How does one small protein cover exposed aromatic side chains while also accommodating a cluster of carboxylates? That is the problem at this site on a DUF3630 family protein from Fluviicola, where loops present a tyrosine and a tryptophan, strands supply hydrophobic surface, and acidic residues lie close by.

Target sequence: MENPIKYSYKLRPGYGSDELLIELDGKDQPDELQTDLILILEQNGFKLTELKDIWQNDEWSFIFRSQQGVVLLSRDTVWDFFFLMGENNQADILKLDEILSKNPLFEKLNVNNSDYQ

Starting minibinder, 94 residues: GRLIEVLVDGDVDLVYDILASALPPYLRGHFARYANEPLKDVETDDKAWLSKQVLKYFSKFLRLSGMDKDISFEWRIIPLEGEDFSVYIRIRFN

Co-folded model of the target and the binder:
Amino acid sequence: MENPIKYSYKLRPGYGSDELLIELDGKDQPDELQTDLILILEQNGFKLTELKDIWQNDEWSFIFRSQQGVVLLSRDTVWDFFFLMGENNQADILKLDEILSKNPLFEKLNVNNSDYQ
Amino acid sequence: GRLIEVLVDGDVDLVYDILASALPPYLRGHFARYANEPLKDVETDDKAWLSKQVLKYFSKFLRLSGMDKDISFEWRIIPLEGEDFSVYIRIRFN
């Protein structure tokens, strides 16, 4: 039996937007999700360049850089919501979707884009 | 651009109404659901903490909707006597 699925994610638009982002759920293992995401990104050409503790927002923000641009990994430290967003960098979000869809620890959930219009 | 700059009583519903009023109408329902869902079953008497959650969710919602490119948002909770507080809100539109 292969490794059990540990995490889920959605590729979905921002609210009222055609820009895509990735929303992730670590379920009962958010610290492991954070560690696994950082490793996955670094193994796939994304360099962690900065960690910001945005204490006012209860948020840790991990800033990654690739040849294409910048990707931000955000974690809400109260509710453990995670999302990945590009800064004018949709190509890297789509690349990360492909990477995560092939990782046996992750399940890609179905999205109805009209829920975000 | 347009500016909303207010100092208001520490009332979570008042804070929410001010923040929602800054959004275009097509985003208000999304913000309502985004901010309310994690808090609807929370039982607490800490009104300052609740106001902080709504304020931080607005900040995150601006990013999740792309409005952070068009809106600057600042806030501060100002303690008063006892358990009373005020909320400073500043929203600037480009």

All structures and outcomes here are computed predictions, with no experimental check. Initially, binder helices 2 and 3 both meet target Y15 and W79, and helix 3 also faces target D58, E59 and D76. Every edit is to the binder, and each mutant is built on, and compared with, the best design so far.

The first mutant combines L27→T and P38→E in helix 2, where L27 rests against target Y15 and P38 against target W79. It ranks worse and is dropped. T27 has no lasting contact, E38 lies against target F81, and binder Y26 leaves target G16. Reduced nonpolar cover for the loop aromatics is a plausible cause.

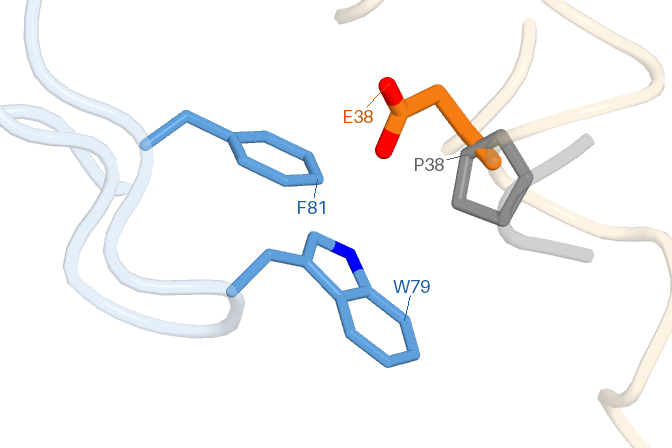
P38→E near target W79 and F81, with the old side chain gray, the new one orange and target residues blue. Only one of the repeated predictions is pictured each time, with dashes for its possible hydrogen bonds; the description keeps to bonds found in a majority of the models.

P38→V alters the same contact with target W79, alongside Q53→R in helix 3, where glutamine only grazes target D58 and W79. The pair is expected to reduce affinity. V38 hardly reaches the target. R53 touches target V78 and pairs with D58, but the salt bridges from binder K52 to target D58 and binder K56 to target D76 disappear, so the new charge may merely compete with its neighbors.

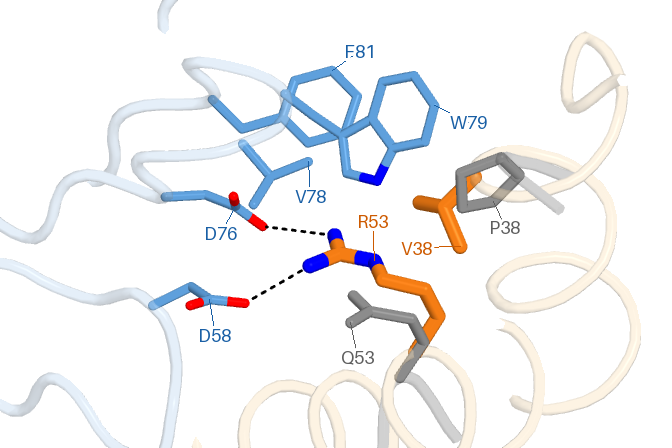
Q53→R and P38→V with target D58, D76, V78, W79 and F81.

K56→N replaces the helix 3 lysine that touches target N57 and bridges to D58 and D76. The ranking is essentially unchanged, and lysine stays. The asparagine hydrogen-bonds to target D58, while binder L39 and Q53 pick up target W79, perhaps offsetting the lost ion pairs.

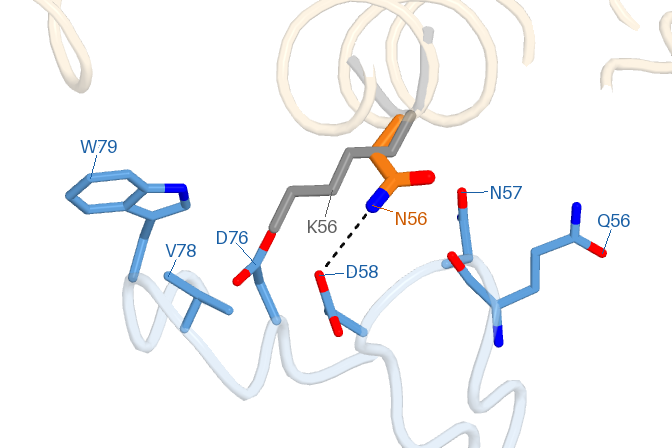
K56→N beside target N57, D58 and D76.

F61→V and L64→Y change helix 3 residues that both touch target Y15; L64 also meets target F83 and shares a backbone hydrogen bond with Y15. The predicted loss is large. No reliable binding pose emerges, so one can only suspect that shrinking one side chain and enlarging the other spoils the fit.

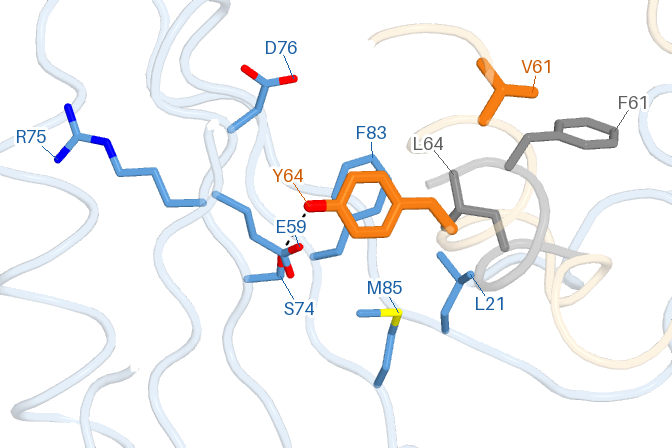
L64→Y and F61→V with target L21, E59, D76, F83 and M85.

L64→R changes only the leucine against target Y15 and F83. The calculation strongly disfavors it and cannot place the binder with confidence. This position probably needs a compact hydrophobe, since burying a charge among nonpolar groups is costly.

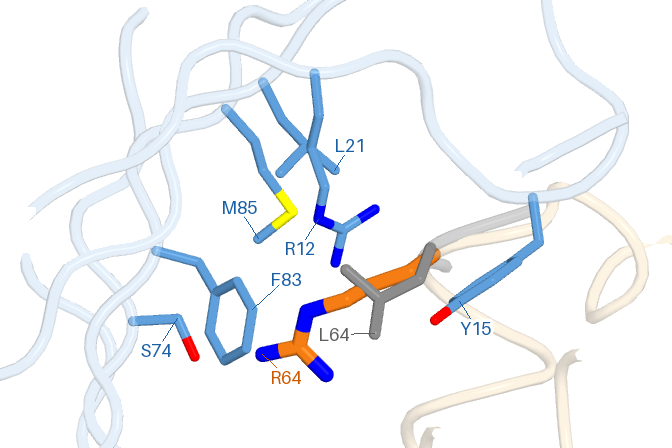
L64→R among target R12, Y15, L21, F83 and M85.

Still on the starting design, K56→R and R63→F edit the helix 3 salt bridges, from K56 to target D58 and D76 and from R63 to target E59. The modelled interaction gets stronger, and both edits carry forward. R56 keeps its bridges, touches target V78 and hydrogen-bonds to the backbone of target N57. F63 lies on target M85, while binder K60 moves from target D76 to E59, S74 and F83. Arginine's broad, donor-rich end should suit this polar patch, though either edit could be responsible.

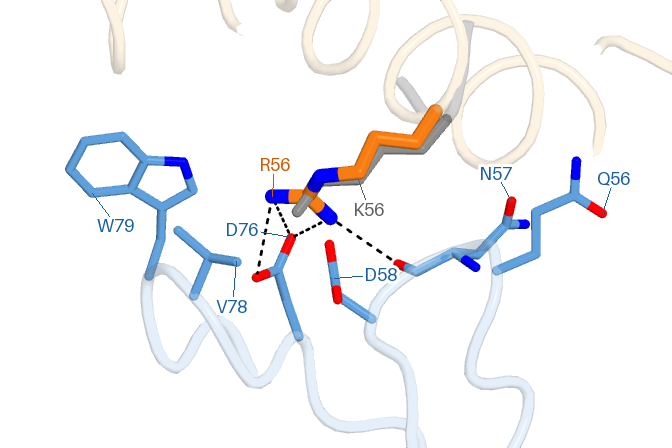
K56→R with target N57, D58, D76 and V78.

K60→P replaces the lysine that now meets target E59, S74 and F83. This mutant ranks far worse, and its pose is uncertain. Proline lacks both the charge and a backbone NH, so it likely distorts helix 3 as well as removing contacts.

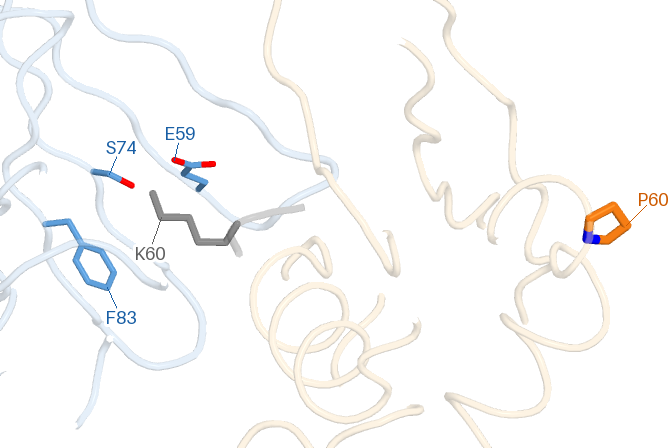
K60→P laid onto the earlier design's pose, near target E59, S74 and F83.

Y34→F removes a hydroxyl from the helix 2 ring against target Y15, and K60→Y puts a ring in place of the lysine paired with target E59. Predicted affinity stays about level, so neither is kept. F34 still touches Y15, and Y60 lies along target E59, D76 and F83, hydrogen-bonding to the D76 backbone. Binder K69 also gains a salt bridge to target E19. The charge at position 60 appears replaceable.

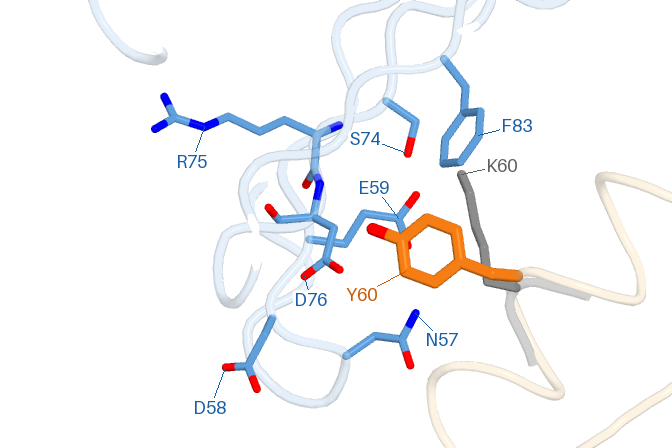
K60→Y with target E59, S74, D76 and F83.

K60→H changes that same partner of target E59, together with S65→W at a helix 3 serine touching target Y15. A large predicted loss follows, without a dependable pose. Tryptophan may be too bulky beside Y15, but histidine's share is unknown.

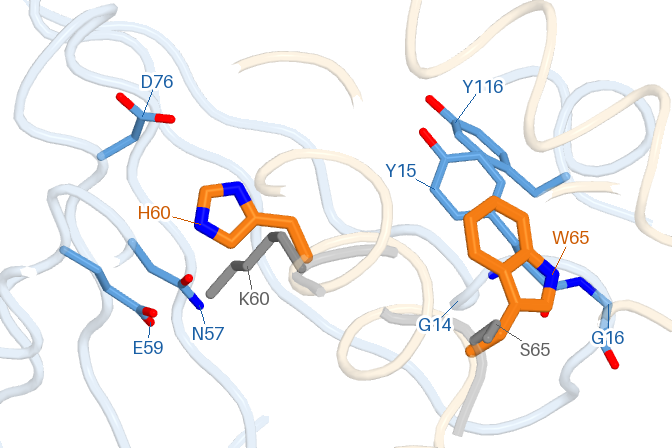
K60→H and S65→W laid onto the earlier design's pose, with target Y15, G16, E59 and D76.

In helix 2, Y26→T shortens the residue on target G16, and H30→W enlarges one that touches target Y15, Y116 and Q117 and hydrogen-bonds to the backbone of the latter two. The modelled interaction gets weaker. T26 makes no stable contact, and binder L27 leaves Y15. W30 meets target Y15, D115 and Y116 without those hydrogen bonds, suggesting that extra ring area does not repay what is lost.

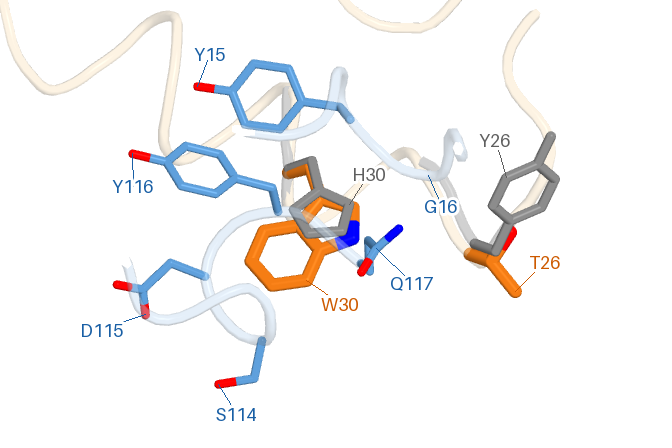
H30→W and Y26→T with target Y15, G16, D115, Y116 and Q117.

F61→W and S65→D both alter helix 3 contacts with target Y15. They are expected to reduce affinity sharply, and the complex has no trustworthy arrangement. Crowding by the larger ring or burial of the carboxylate could each explain it.

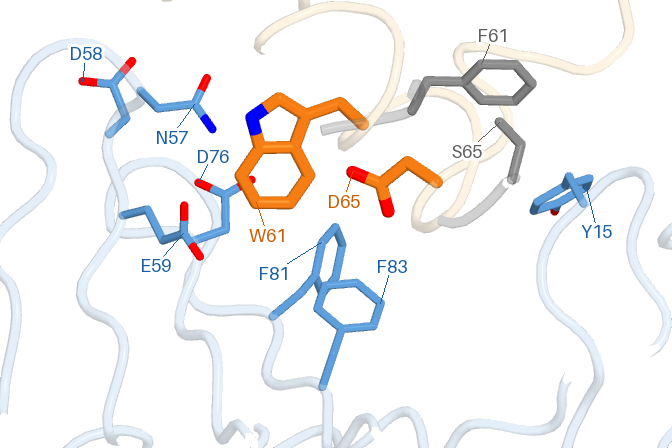
F61→W and S65→D with target Y15, D76, F81 and F83.

Q53→S shortens a residue that only brushes target W79, while S65→P replaces the serine against target Y15. The result ranks far worse, leaving no pose to interpret. Proline within helix 3 is the likelier culprit, although it is not tested alone.

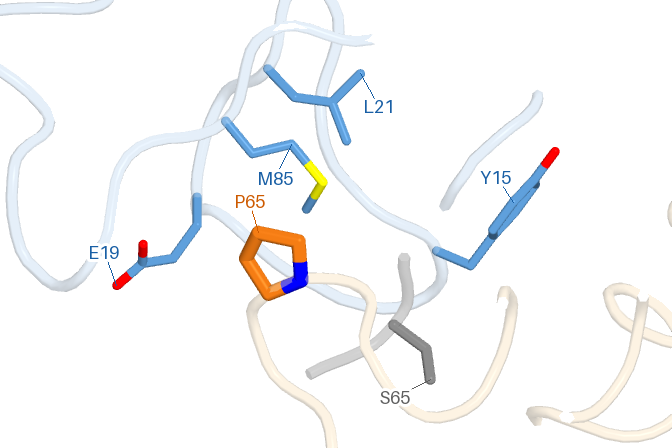
S65→P laid onto the earlier design's pose, near target Y15, E19, L21 and M85.

Y57→F removes the helix 3 hydroxyl that hydrogen-bonds to target W79, and K60→Y again replaces the lysine at target E59, S74 and F83. This combination is expected to enhance affinity and becomes the best design so far. F57 stays against W79, Y60 lies on target E59 and D76, and binder L39, W49 and Q53 gain contacts with W79. Since K60→Y made no clear difference when paired with Y34→F, better enclosure of W79 may be what counts, though the edits could depend on each other.

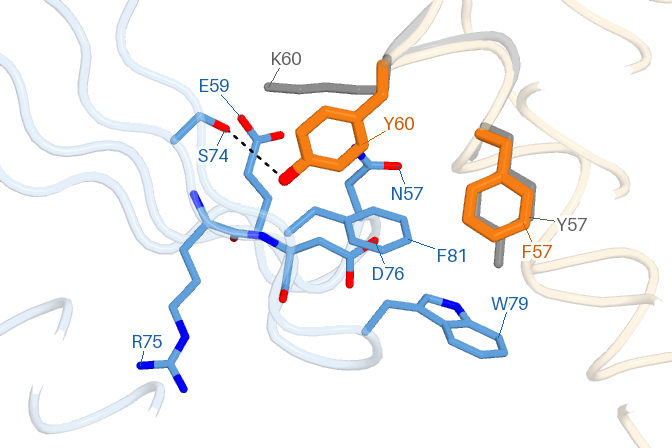
K60→Y and Y57→F with target E59, D76, W79 and F81.

F63→R restores the original arginine where phenylalanine now touches target L72 and M85. The calculation favors it, and it is kept. R63 recovers its salt bridge with target E59, and binder L64 gains target L21. With lysine gone from position 60, E59 plausibly needs another positive partner. An edit accepted as half of a pair is worth revisiting once its neighbors change.

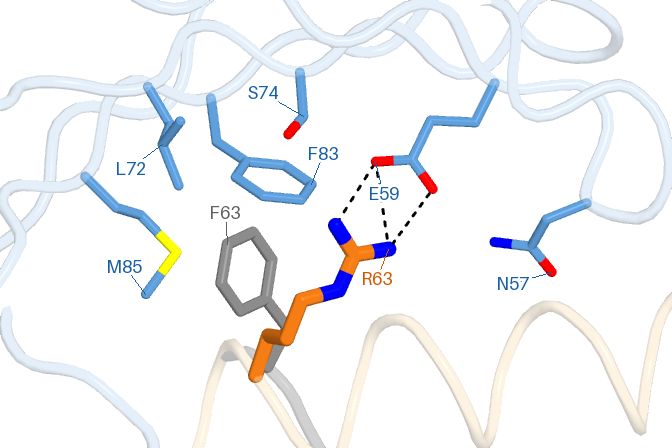
F63→R with target E59, L72, F83 and M85.

L39→F enlarges a helix 2 residue resting on target W79. It gives a predicted loss, so leucine stays. F39 scarcely contacts W79, and binder L64 loses target L21; the rigid ring seems to fit less well than the branched chain.

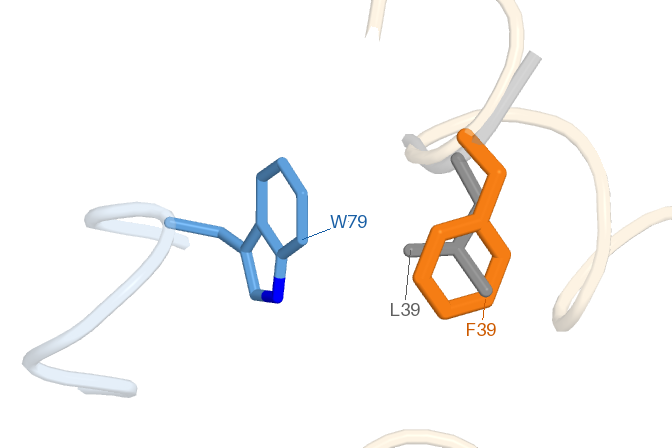
L39→F beside target W79.

K52→A removes a helix 3 salt bridge to target D58, and S65→K lengthens the serine beside target Y15. The mutant is heavily disfavored by the calculation, with no settled pose. Both the missing ion pair and a long, charged chain next to Y15 are possible causes.

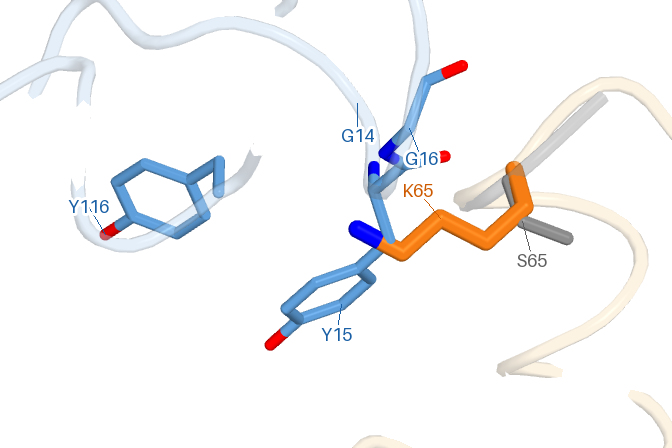
S65→K laid onto the earlier design's pose, with target G14, Y15, G16 and Y116.

R56→N replaces the arginine spanning target N57, D58, D76 and V78, while K69→I changes a loop residue with no persistent target contact. The modelled interaction gets much weaker, and the pose becomes unreliable. Asparagine at binder position 56 was tolerated earlier, so lost salt bridges alone are an incomplete explanation. This background may depend more on arginine, or the loop edit may do harm of its own.

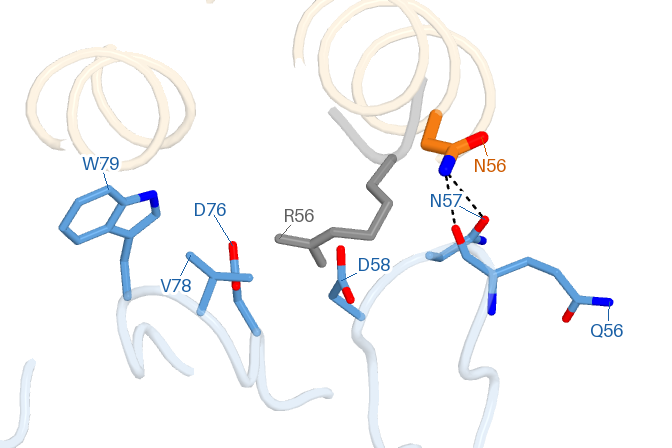
R56→N with target N57, D58, D76 and V78.

Y34→N swaps the helix 2 ring against target Y15 for a small amide. It ranks worse. N34 still touches Y15 and even hydrogen-bonds to it, but binder F57 loses target W79 and binder L64 loses target L21. Given the tolerated pair containing Y34→F, an aromatic ring here probably helps seat the wider interface.

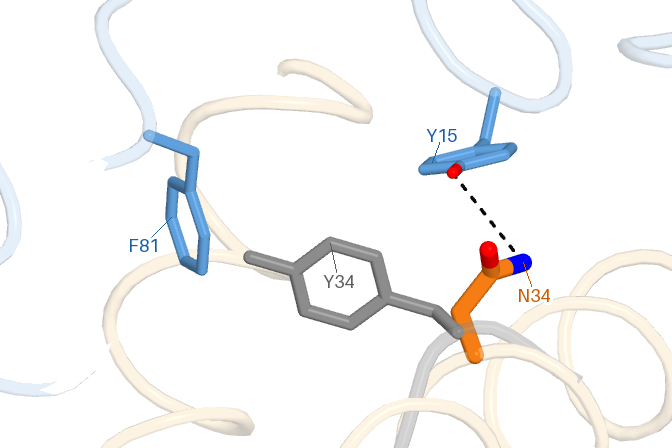
Y34→N near target Y15 and F81.

L64→F enlarges the leucine against target Y15, L21 and F83, and S65→G strips the neighboring side chain from Y15. Predicted affinity falls steeply, and no convincing pose remains. Phenylalanine may overfill the space, or glycine may loosen the helix.

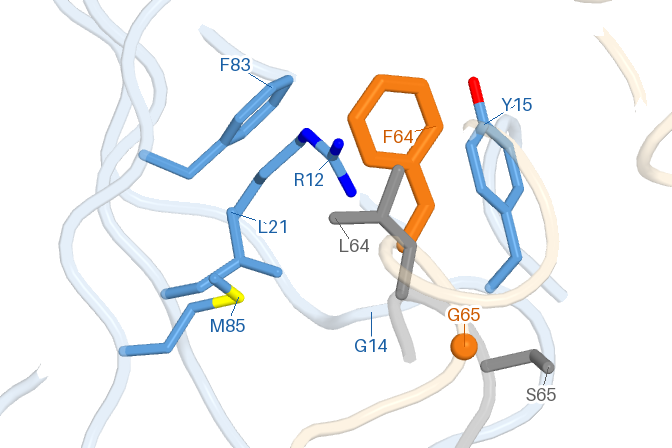
L64→F and S65→G with target Y15, L21, F83 and M85.

The best design overall is the one obtained with F63→R. It differs from the start by K56→R, Y57→F and K60→Y, ranks far better, and has a confidently predicted interface.

Final sequence: GRLIEVLVDGDVDLVYDILASALPPYLRGHFARYANEPLKDVETDDKAWLSKQVLRFFSYFLRLSGMDKDISFEWRIIPLEGEDFSVYIRIRFN

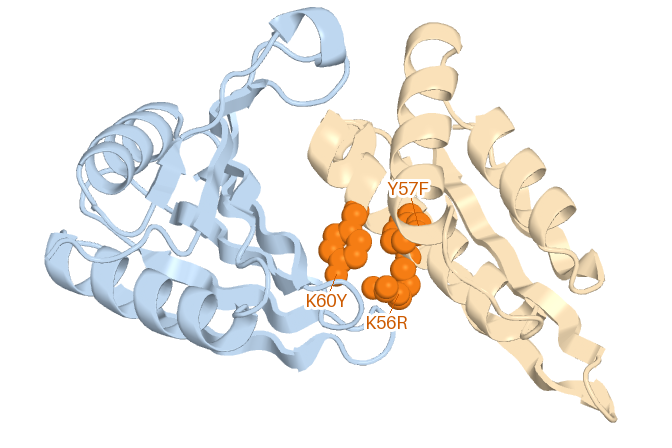
The final complex, with the target pale blue, the binder pale orange and side chains that differ from the start as orange spheres.

The predictions favor a binder that closely surrounds both loop aromatics. Around target Y15, that means binder L27, H30 with its backbone hydrogen bonding to the target's tail, an aromatic ring at 34, and F61, L64 and a small S65. The evidence is most direct for positions 34 and 64, since the others change only in pairs. Around target W79, the favored lining is largely nonpolar, with binder P38, L39, V42, W49 and F57, plus a hydrogen bond from Q53.

For the acidic patch, the calculation favors positive side chains with well-placed partners: binder K52 at target D58, R56 at target D58 and D76, and R63 at target E59, with binder Y60 packed alongside. It argues against proline at the helix 3 positions tried, extra bulk at 39, bulk or charge at 64 and 65, and trading the helix 2 packing residues for small polar ones.